Mutating a minibinder against an antibiotic biosynthesis monooxygenase

The binder covers a mostly helical surface of the target, an antibiotic biosynthesis monooxygenase from Alphaproteobacteria. This surface mixes methionine, leucine, alanine and proline with charged residues, and it extends to a nearby loop and strand. The structures here are models, so every effect on binding is a prediction rather than a measurement.

Target sequence: MIIVTGTARFGEGEIERLRTALAENVAATWAEAGCSHYAYAVDISDPNLLHVTEWWEDQAAMKAHMETPHMAKLMATLGEARIEGLSIKAYDAEFRGNVLGSD

Starting sequence of the 79-residue binder: QSRAERAEEAHELQVAHIGQGKFLKKQYDAALAANEDGSQQDAVDNLAEMIESHSKRHPALAEYLRENGFLEEFRRRYQ

Computed backbone of the complex, before any changes:
């Protein structure tokens, strides 16, 4: 399994302006083969910092994700946005069980 | 779906793929500028691969990159 995690720092008010586009991308991504998690979350202490969390079955699923029309649309939209920093990383991961709570 | 609707959808996808390429190129340029000490080499390599892969799949993006000299710049710098 591959876990993608990272942050995107936006200019003031950009996340709010982009909220609908981000939400539509999340919904479309959940329909993709090999996606088991996809979320954007605003940092609790910084309204301009967006956390990104994704779970993919394998690298082929991640490559197919980057080829989708909804990712093309989102990235085109982001190209016009005030983004001050991006840090997105991928890790090979193995499930170790639930630590708290349950599925 | 009508012929006119299919043509409009295809055009919208071309615009989106060009926009995606522009976004990736912007990220590539930033990574390259920050890579004087080699600390961003993975990002540079990944972004170059993504740009090349997308240009092979999307002729409109490939034409855009060629017309702006971007593909030749990648090949010169990446080697």
């Amino acid at each position: 399994m591959i876990i993608v995690t990272g942050t995107a720092r936006f200019g003031e008010g950009e996340i709010e302006r982009l909220r609908t586009a981000l939400a539509e991308n999340v919904a479309a991504t959940w329909a993709e083969a090999g996606c088991s998690h996809y979320a954007y979350a605003v940092d609790i202490s910084d309204p301009n910092l967006l956390h990104v969390t994704e779970w993919w079955e394998d690298q082929a699923a991640m490559k197919a994700h980057m080829e989708t029309p909804h990712m093309a649309k989102l990235m085109a939209t982001l190209g016009e946005a005030r983004i001050e920093g991006l840090s997105i990383k991928a890790y090979d991961a193995e499930f170790r069980g639930n630590v708290l709570g349950s599925d | 779906q009508s012929r006119a609707e299919r043509a409009e959808e295809a055009h919208e996808l071309q615009v989106a793929h060009i926009g995606q390429g522009k976004f990736l190129k912007k990220q590539y340029d930033a990574a390259l500028a920050a890579n004087e000490d080699g600390s961003q080499q993975d990002a540079v390599d990944n972004l170059a691969e993504m740009i090349e892969s997308h240009s092979k799949r999307h002729p409109a993006l490939a034409e855009y990159l060629r017309e702006n000299g971007f593909l030749e710049e990648f090949r010169r710098r990446y080697q």

The binder's first helix runs along the target from Pro69 to Leu86, and its second helix meets the target's Glu67. All mutations are in the binder. Each trial is compared with the baseline, the best design so far, which is initially the starting design.

1. Is the predicted effect of Gln27 to Phe on affinity positive, negative or null? Strongly negative. Gln27, in the binder's first helix, rests against the target's Leu86. An aromatic ring might seem a natural partner for leucine, but the variant has no reliable placement on the target, perhaps because this spot suits glutamine's slim, flexible shape.

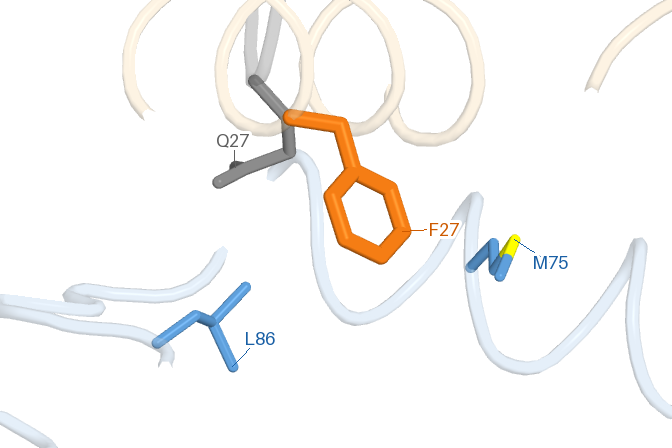
Gln27 to Phe, overlaid on the baseline's pose near the target's Met75 and Leu86, with the old side chain gray, the new one orange and target residues blue. Throughout, dashed lines are the polar contacts of just the one model drawn; the text goes by what most predictions agree on, which may be fewer bonds.

2. Would Gln27 to Leu with His58 to Tyr disrupt binding? Yes, severely, according to the prediction. Leucine replaces the glutamine beside the target's Leu86, while His58 sits in a binder loop with no lasting target contact. The modelled complex becomes uncertain, and the blame cannot be divided between the mutations.

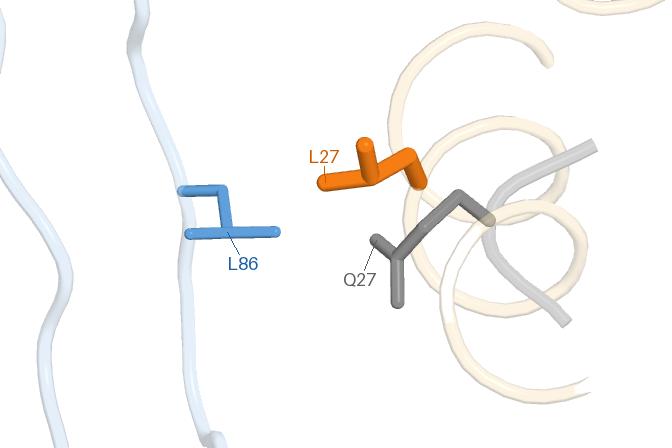
Gln27 to Leu beside the target's Leu86.

3. Is Gly19 to Leu with Gln20 to Tyr likely to hurt the interaction? Yes, it is predicted to hurt badly. In the first helix, Gly19 grazes the target's Met75 and Ala76. Gln20 lies against the target's Ala72 and Met75 and hydrogen-bonds to the backbone of Met66. No dependable binding arrangement remains, possibly because the helix sits too close to accept the added bulk.

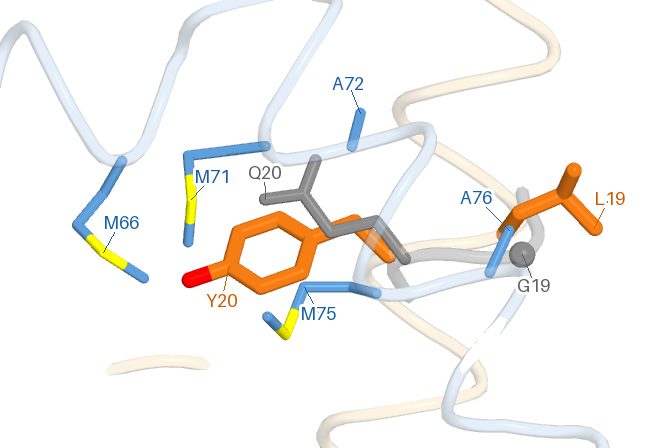
Gly19 to Leu and Gln20 to Tyr near the target's Met66, Ala72, Met75 and Ala76.

4. Does Gly19 to Tyr with Gln20 to Phe improve or worsen predicted binding? It worsens it greatly. Two rings now occupy the positions facing the target's Ala72, Met75 and Ala76, and phenylalanine cannot make glutamine's hydrogen bond. The binder's position is again unresolved, which fits crowding at either site or both.

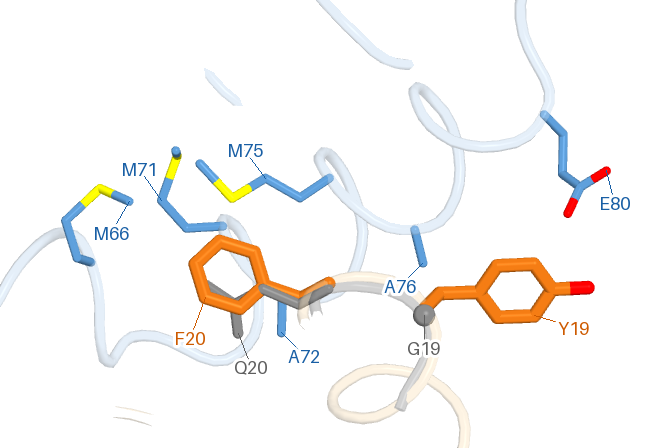
Gly19 to Tyr and Gln20 to Phe, overlaid on the baseline's pose near the target's Met66, Ala72, Met75 and Ala76.

5. Is the expected effect of Phe23 to Ala on affinity positive, negative or null? Negative, by a wide margin. Phe23 reaches from the first helix into a nonpolar patch formed by the target's Met75, Leu78, Gly79 and Leu86. With only a methyl group there, the binder finds no convincing fit, suggesting that the ring anchors the interface.

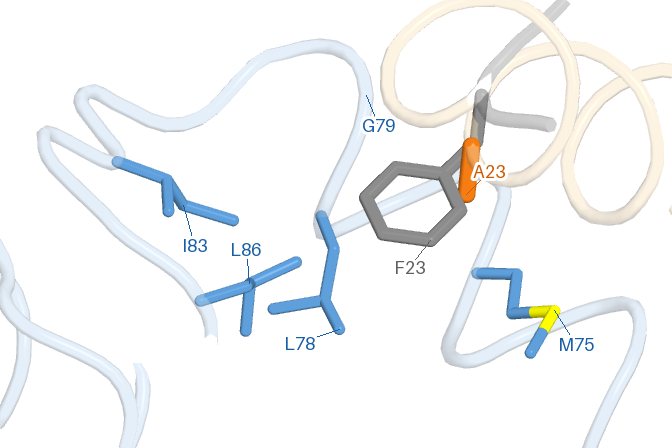
Phe23 to Ala, overlaid on the baseline's pose near the target's Met75, Leu78, Gly79 and Leu86.

6. Would Ala16 to Ser with Arg57 to Tyr disrupt binding? Yes, the predicted loss is large. Ala16, in the first helix, nestles against the target's Ala72 and Lys73, while Arg57, in the second, forms a salt bridge with the target's Glu67. Serine makes the first site more polar, and tyrosine removes the charge from the second. Either could contribute to the unreliable complex that results.

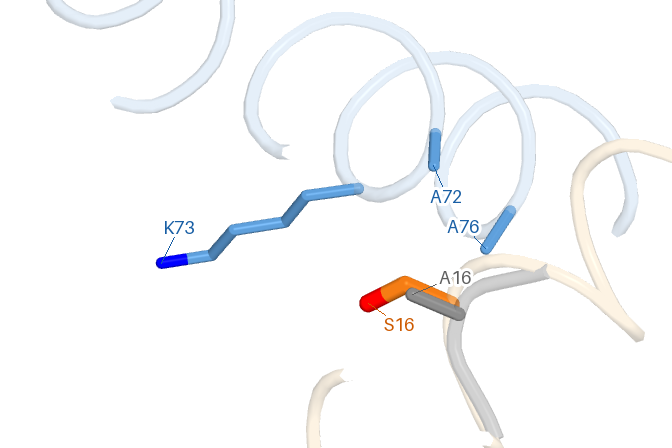
Ala16 to Ser near the target's Ala72, Lys73 and Ala76.

7. Is Leu13 to Asn likely to hurt the interaction? Yes, predicted binding weakens. Leu13, in the first helix, leans on the target's Pro69, which asparagine only brushes. The binder's Phe23 also loses touch with the target's Leu86. A short, polar amide probably covers proline's nonpolar ring less well than leucine does.

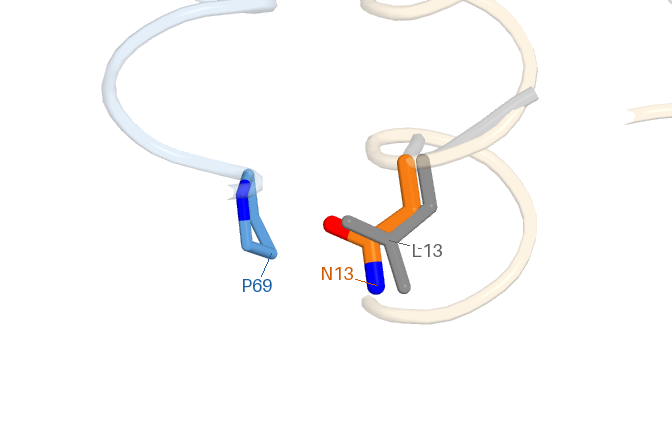
Leu13 to Asn beside the target's Pro69.

8. Does His17 to Thr with Gln20 to Phe improve or worsen predicted binding? It worsens it sharply. His17, in the first helix, only skims the target's Ala72, whereas Gln20 meets Met66, Ala72 and Met75. The variant has no trustworthy pose. A ring at position 20 now accompanies a large setback even with Gly19 intact, though threonine may share the blame.

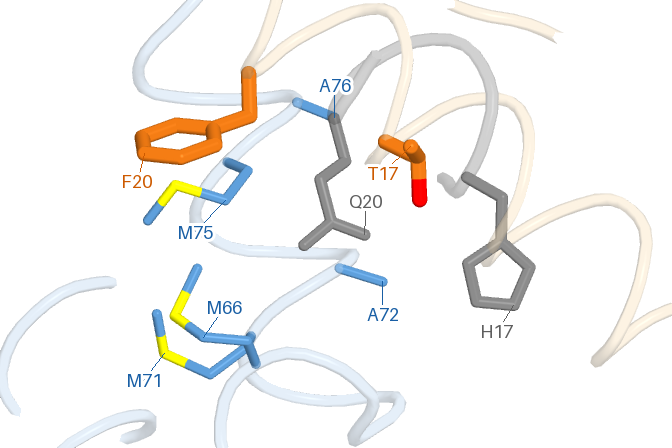
His17 to Thr and Gln20 to Phe near the target's Met66, Ala72 and Met75.

9. Is the predicted effect of Tyr64 to Phe on affinity positive, negative or null? Essentially null, so the baseline stays. Neither ring makes steady target contact from this site in the third helix. The binder's Phe23 slips away from the target's Leu86 at no evident cost, so that contact appears dispensable.

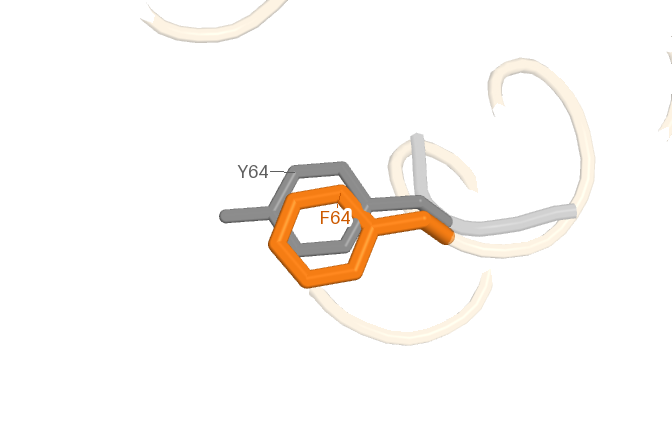
Tyr64 to Phe, with no target residue close enough to draw.

10. Would Ile51 to Leu with His54 to Trp disrupt binding? Yes, it is expected to weaken. Both lie in the second helix, where Ile51 has no regular target partner and His54 lies against the target's Glu67. The variant's placement is uncertain. Tryptophan may be too bulky beside that glutamate, but its effect is not isolated.

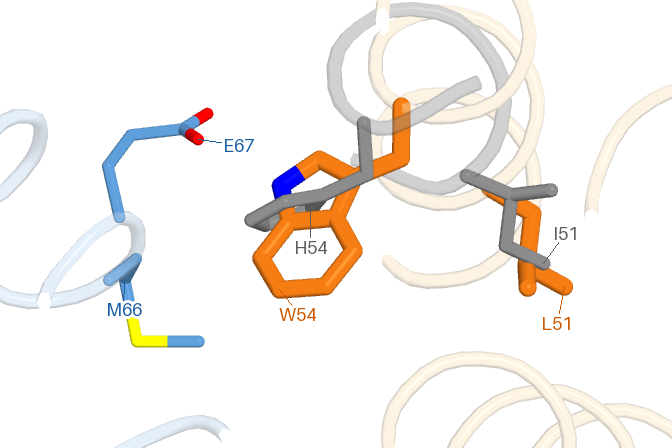
Ile51 to Leu and His54 to Trp near the target's Met66 and Glu67.

11. Is Leu13 to Lys likely to hurt the interaction? Yes, modelled binding declines. Lysine gives up leucine's contact with the target's Pro69 and finds no stable replacement, and the binder's Phe23 again parts from the target's Leu86. Together with the asparagine result, this suggests that position 13 needs a nonpolar side chain.

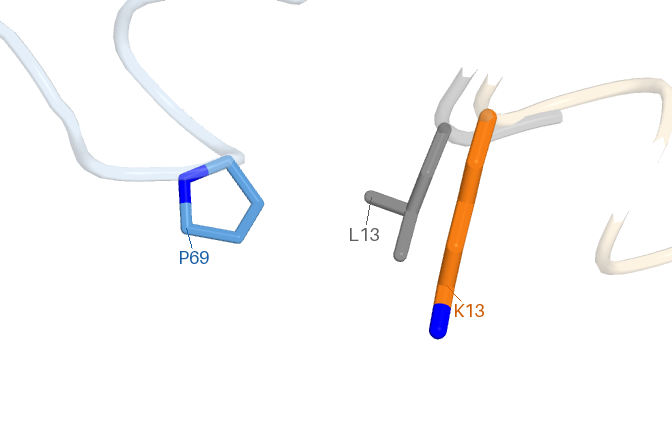
Leu13 to Lys near the target's Pro69.

12. Does Ala16 to Glu improve or worsen predicted binding? It worsens it. Glutamate keeps alanine's contact with the target's Lys73, but forms no salt bridge and loses Ala72. The binder's Gln20 also loses its hydrogen bond to the target's Met66. A longer, charged side chain may keep the helix from settling closely.

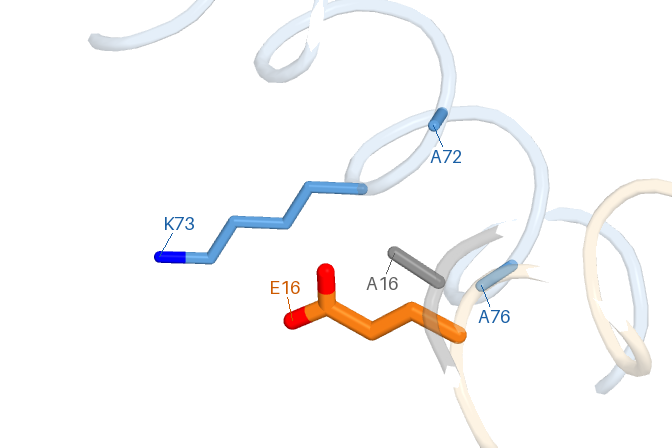
Ala16 to Glu near the target's Ala72, Lys73 and Ala76.

13. Is the predicted effect of Ala7 to Ser with Gln20 to Ala on affinity positive, negative or null? Positive, and both mutations enter the baseline. Position 7, early in the first helix, holds no target contact before or after. Ala20 gives up the hydrogen bond to the target's Met66 but still fits against Ala72 and Met75. A small, helix-favoring residue plausibly suits this close approach, although neither mutation is tested alone.

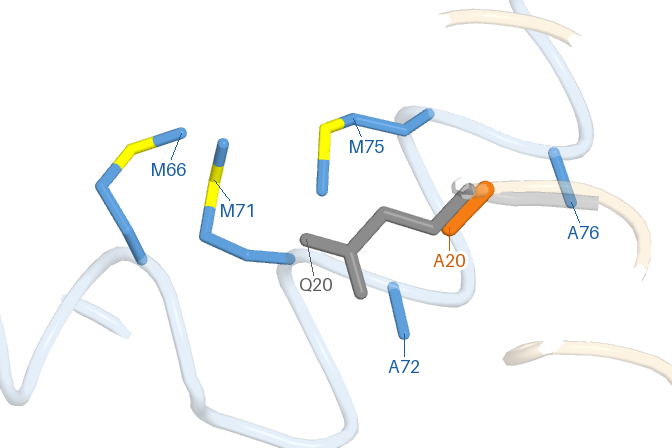
Gln20 to Ala near the target's Met66, Ala72 and Met75.

14. Would Gln40 to Met disrupt binding? Yes, the predicted drop from the new baseline is large. Gln40 lies in a binder loop and has no persistent target contact, yet with methionine the complex can no longer be modelled with confidence. The contacts do not explain this.

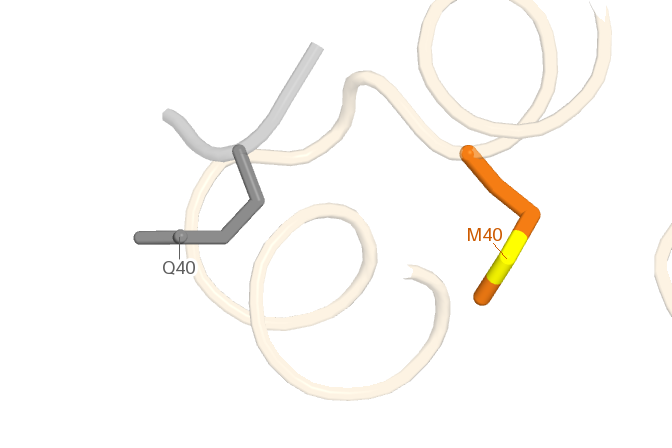
Gln40 to Met, overlaid on the baseline's pose, with no target residue close enough to draw.

15. Is Phe23 to Trp with Lys26 to Glu likely to hurt the interaction? Yes, predicted binding is weaker. Tryptophan keeps the target's Met75, Leu78 and Gly79 and adds Leu86, which Phe23 misses in this baseline. One helical turn along, glutamate loses lysine's faint contact with the target's Gly79. The binder's Glu49 also gains a salt bridge to the target's Lys63. The added contacts evidently do not offset some cost of the larger ring, the reversed charge or both.

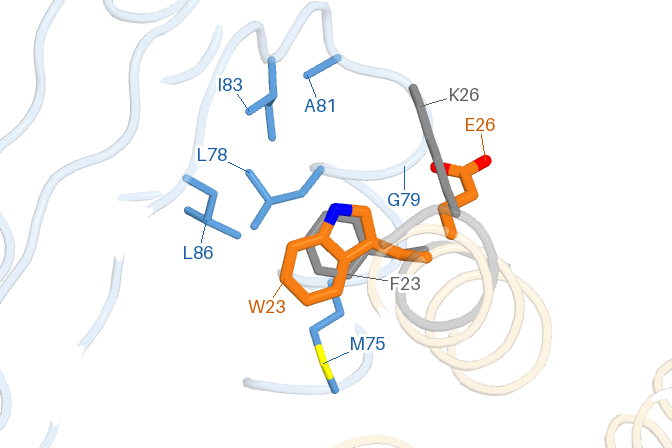
Phe23 to Trp and Lys26 to Glu near the target's Met75, Leu78, Gly79 and Leu86.

16. Does Ala20 to Ile with Phe23 to Pro improve or worsen predicted binding? It worsens it markedly. Isoleucine brings branched bulk where alanine meets the target's Ala72 and Met75. Proline removes the ring lying on the target's Met75, Leu78 and Gly79, and it tends to kink helices. Any of these could explain why no clear bound arrangement emerges.

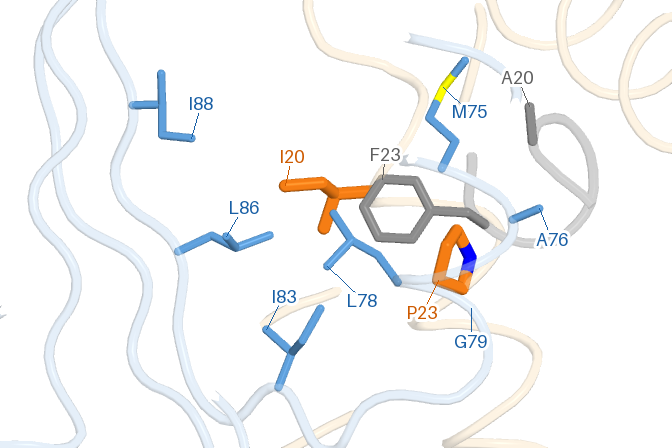
Ala20 to Ile and Phe23 to Pro near the target's Met75, Ala76, Leu78 and Gly79.

17. Is the expected effect of Phe23 to Leu with Gln27 to Glu on affinity positive, negative or null? Heavily negative, and the variant's pose is unreliable. Leucine is nonpolar but may cover the target's Met75, Leu78 and Gly79 less fully than a ring. Glutamate keeps glutamine's shape but puts a charge beside the target's Leu86. Their separate effects are unknown.

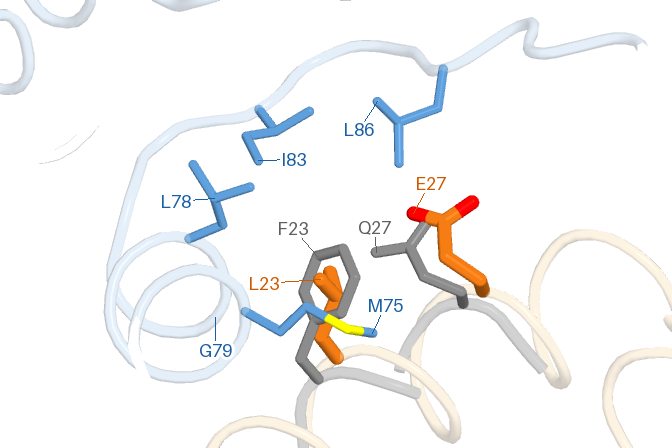
Phe23 to Leu and Gln27 to Glu near the target's Met75, Leu78, Gly79 and Leu86.

18. Would Ala16 to Ser, on its own, disrupt binding? Yes, it is predicted to weaken. Alanine sits snugly against the target's Ala72 and Lys73, whereas serine makes only glancing contact with those residues and Ala76. Even one added hydroxyl seems to suit this site poorly, in keeping with the glutamate result.

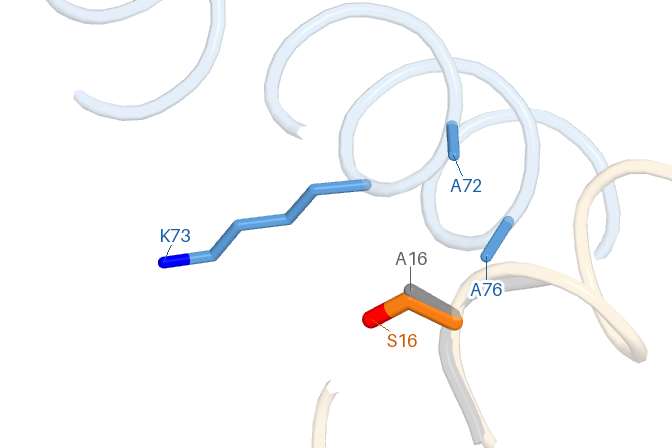
Ala16 to Ser near the target's Ala72, Lys73 and Ala76.

19. Is Leu61 to Glu likely to hurt the interaction? No, it is predicted to help greatly, and it joins the baseline. Position 61 lies in the third helix, and neither residue has a sustained target contact, so direct contacts do not explain the gain. An effect on the binder's own fold or charge is possible.

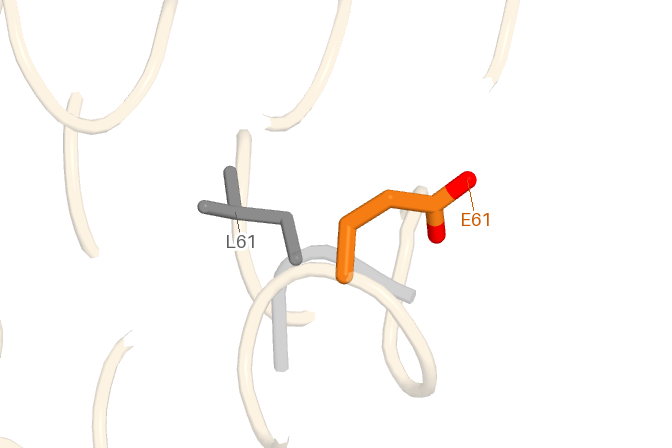
Leu61 to Glu, with no target residue close enough to draw.

The best design carries Ala7 to Ser, Gln20 to Ala and Leu61 to Glu. It is predicted to bind far better than the starting design, and its interface is modelled with confidence.

Final sequence: QSRAERSEEAHELQVAHIGAGKFLKKQYDAALAANEDGSQQDAVDNLAEMIESHSKRHPAEAEYLRENGFLEEFRRRYQ

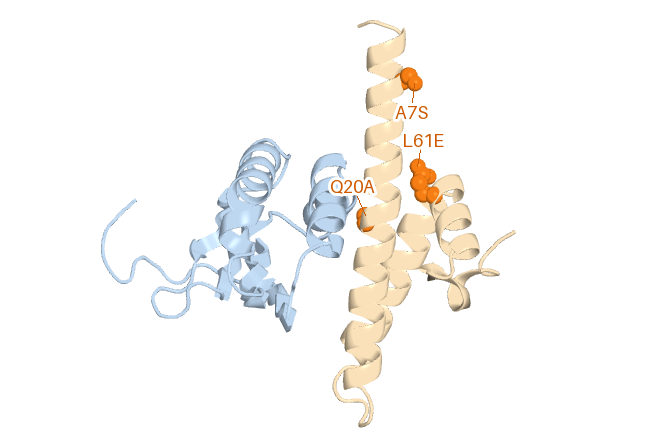
The whole final complex, with the target pale blue, the binder pale orange and the side chains that differ from the start as orange spheres.

The predictions favor a binder that lays a largely nonpolar helix face along this target. Leu13 covers the target's Pro69, small alanines at binder positions 16 and 20 fit against the target's Ala72, Lys73 and Met75, and the ring of Phe23 spans the target's Met75, Leu78 and Gly79. The binder's Leu24 adds contact with the target's Met75. Two positive residues flank this face in the final model: Lys26 hydrogen-bonds to the backbone of the target's Gly79, and Arg57 forms a salt bridge with the target's Glu67. Neither is mutated alone, so their importance is less certain. Away from the interface, the predictions favor glutamate over leucine at binder position 61 and glutamine over methionine at 40.

They disfavor polar or charged side chains at binder positions 13 and 16, removing the ring at 23, and replacing Gln27, particularly with phenylalanine. Bulk at 19 and 20 also looks unfavorable, though that evidence comes only from paired mutations.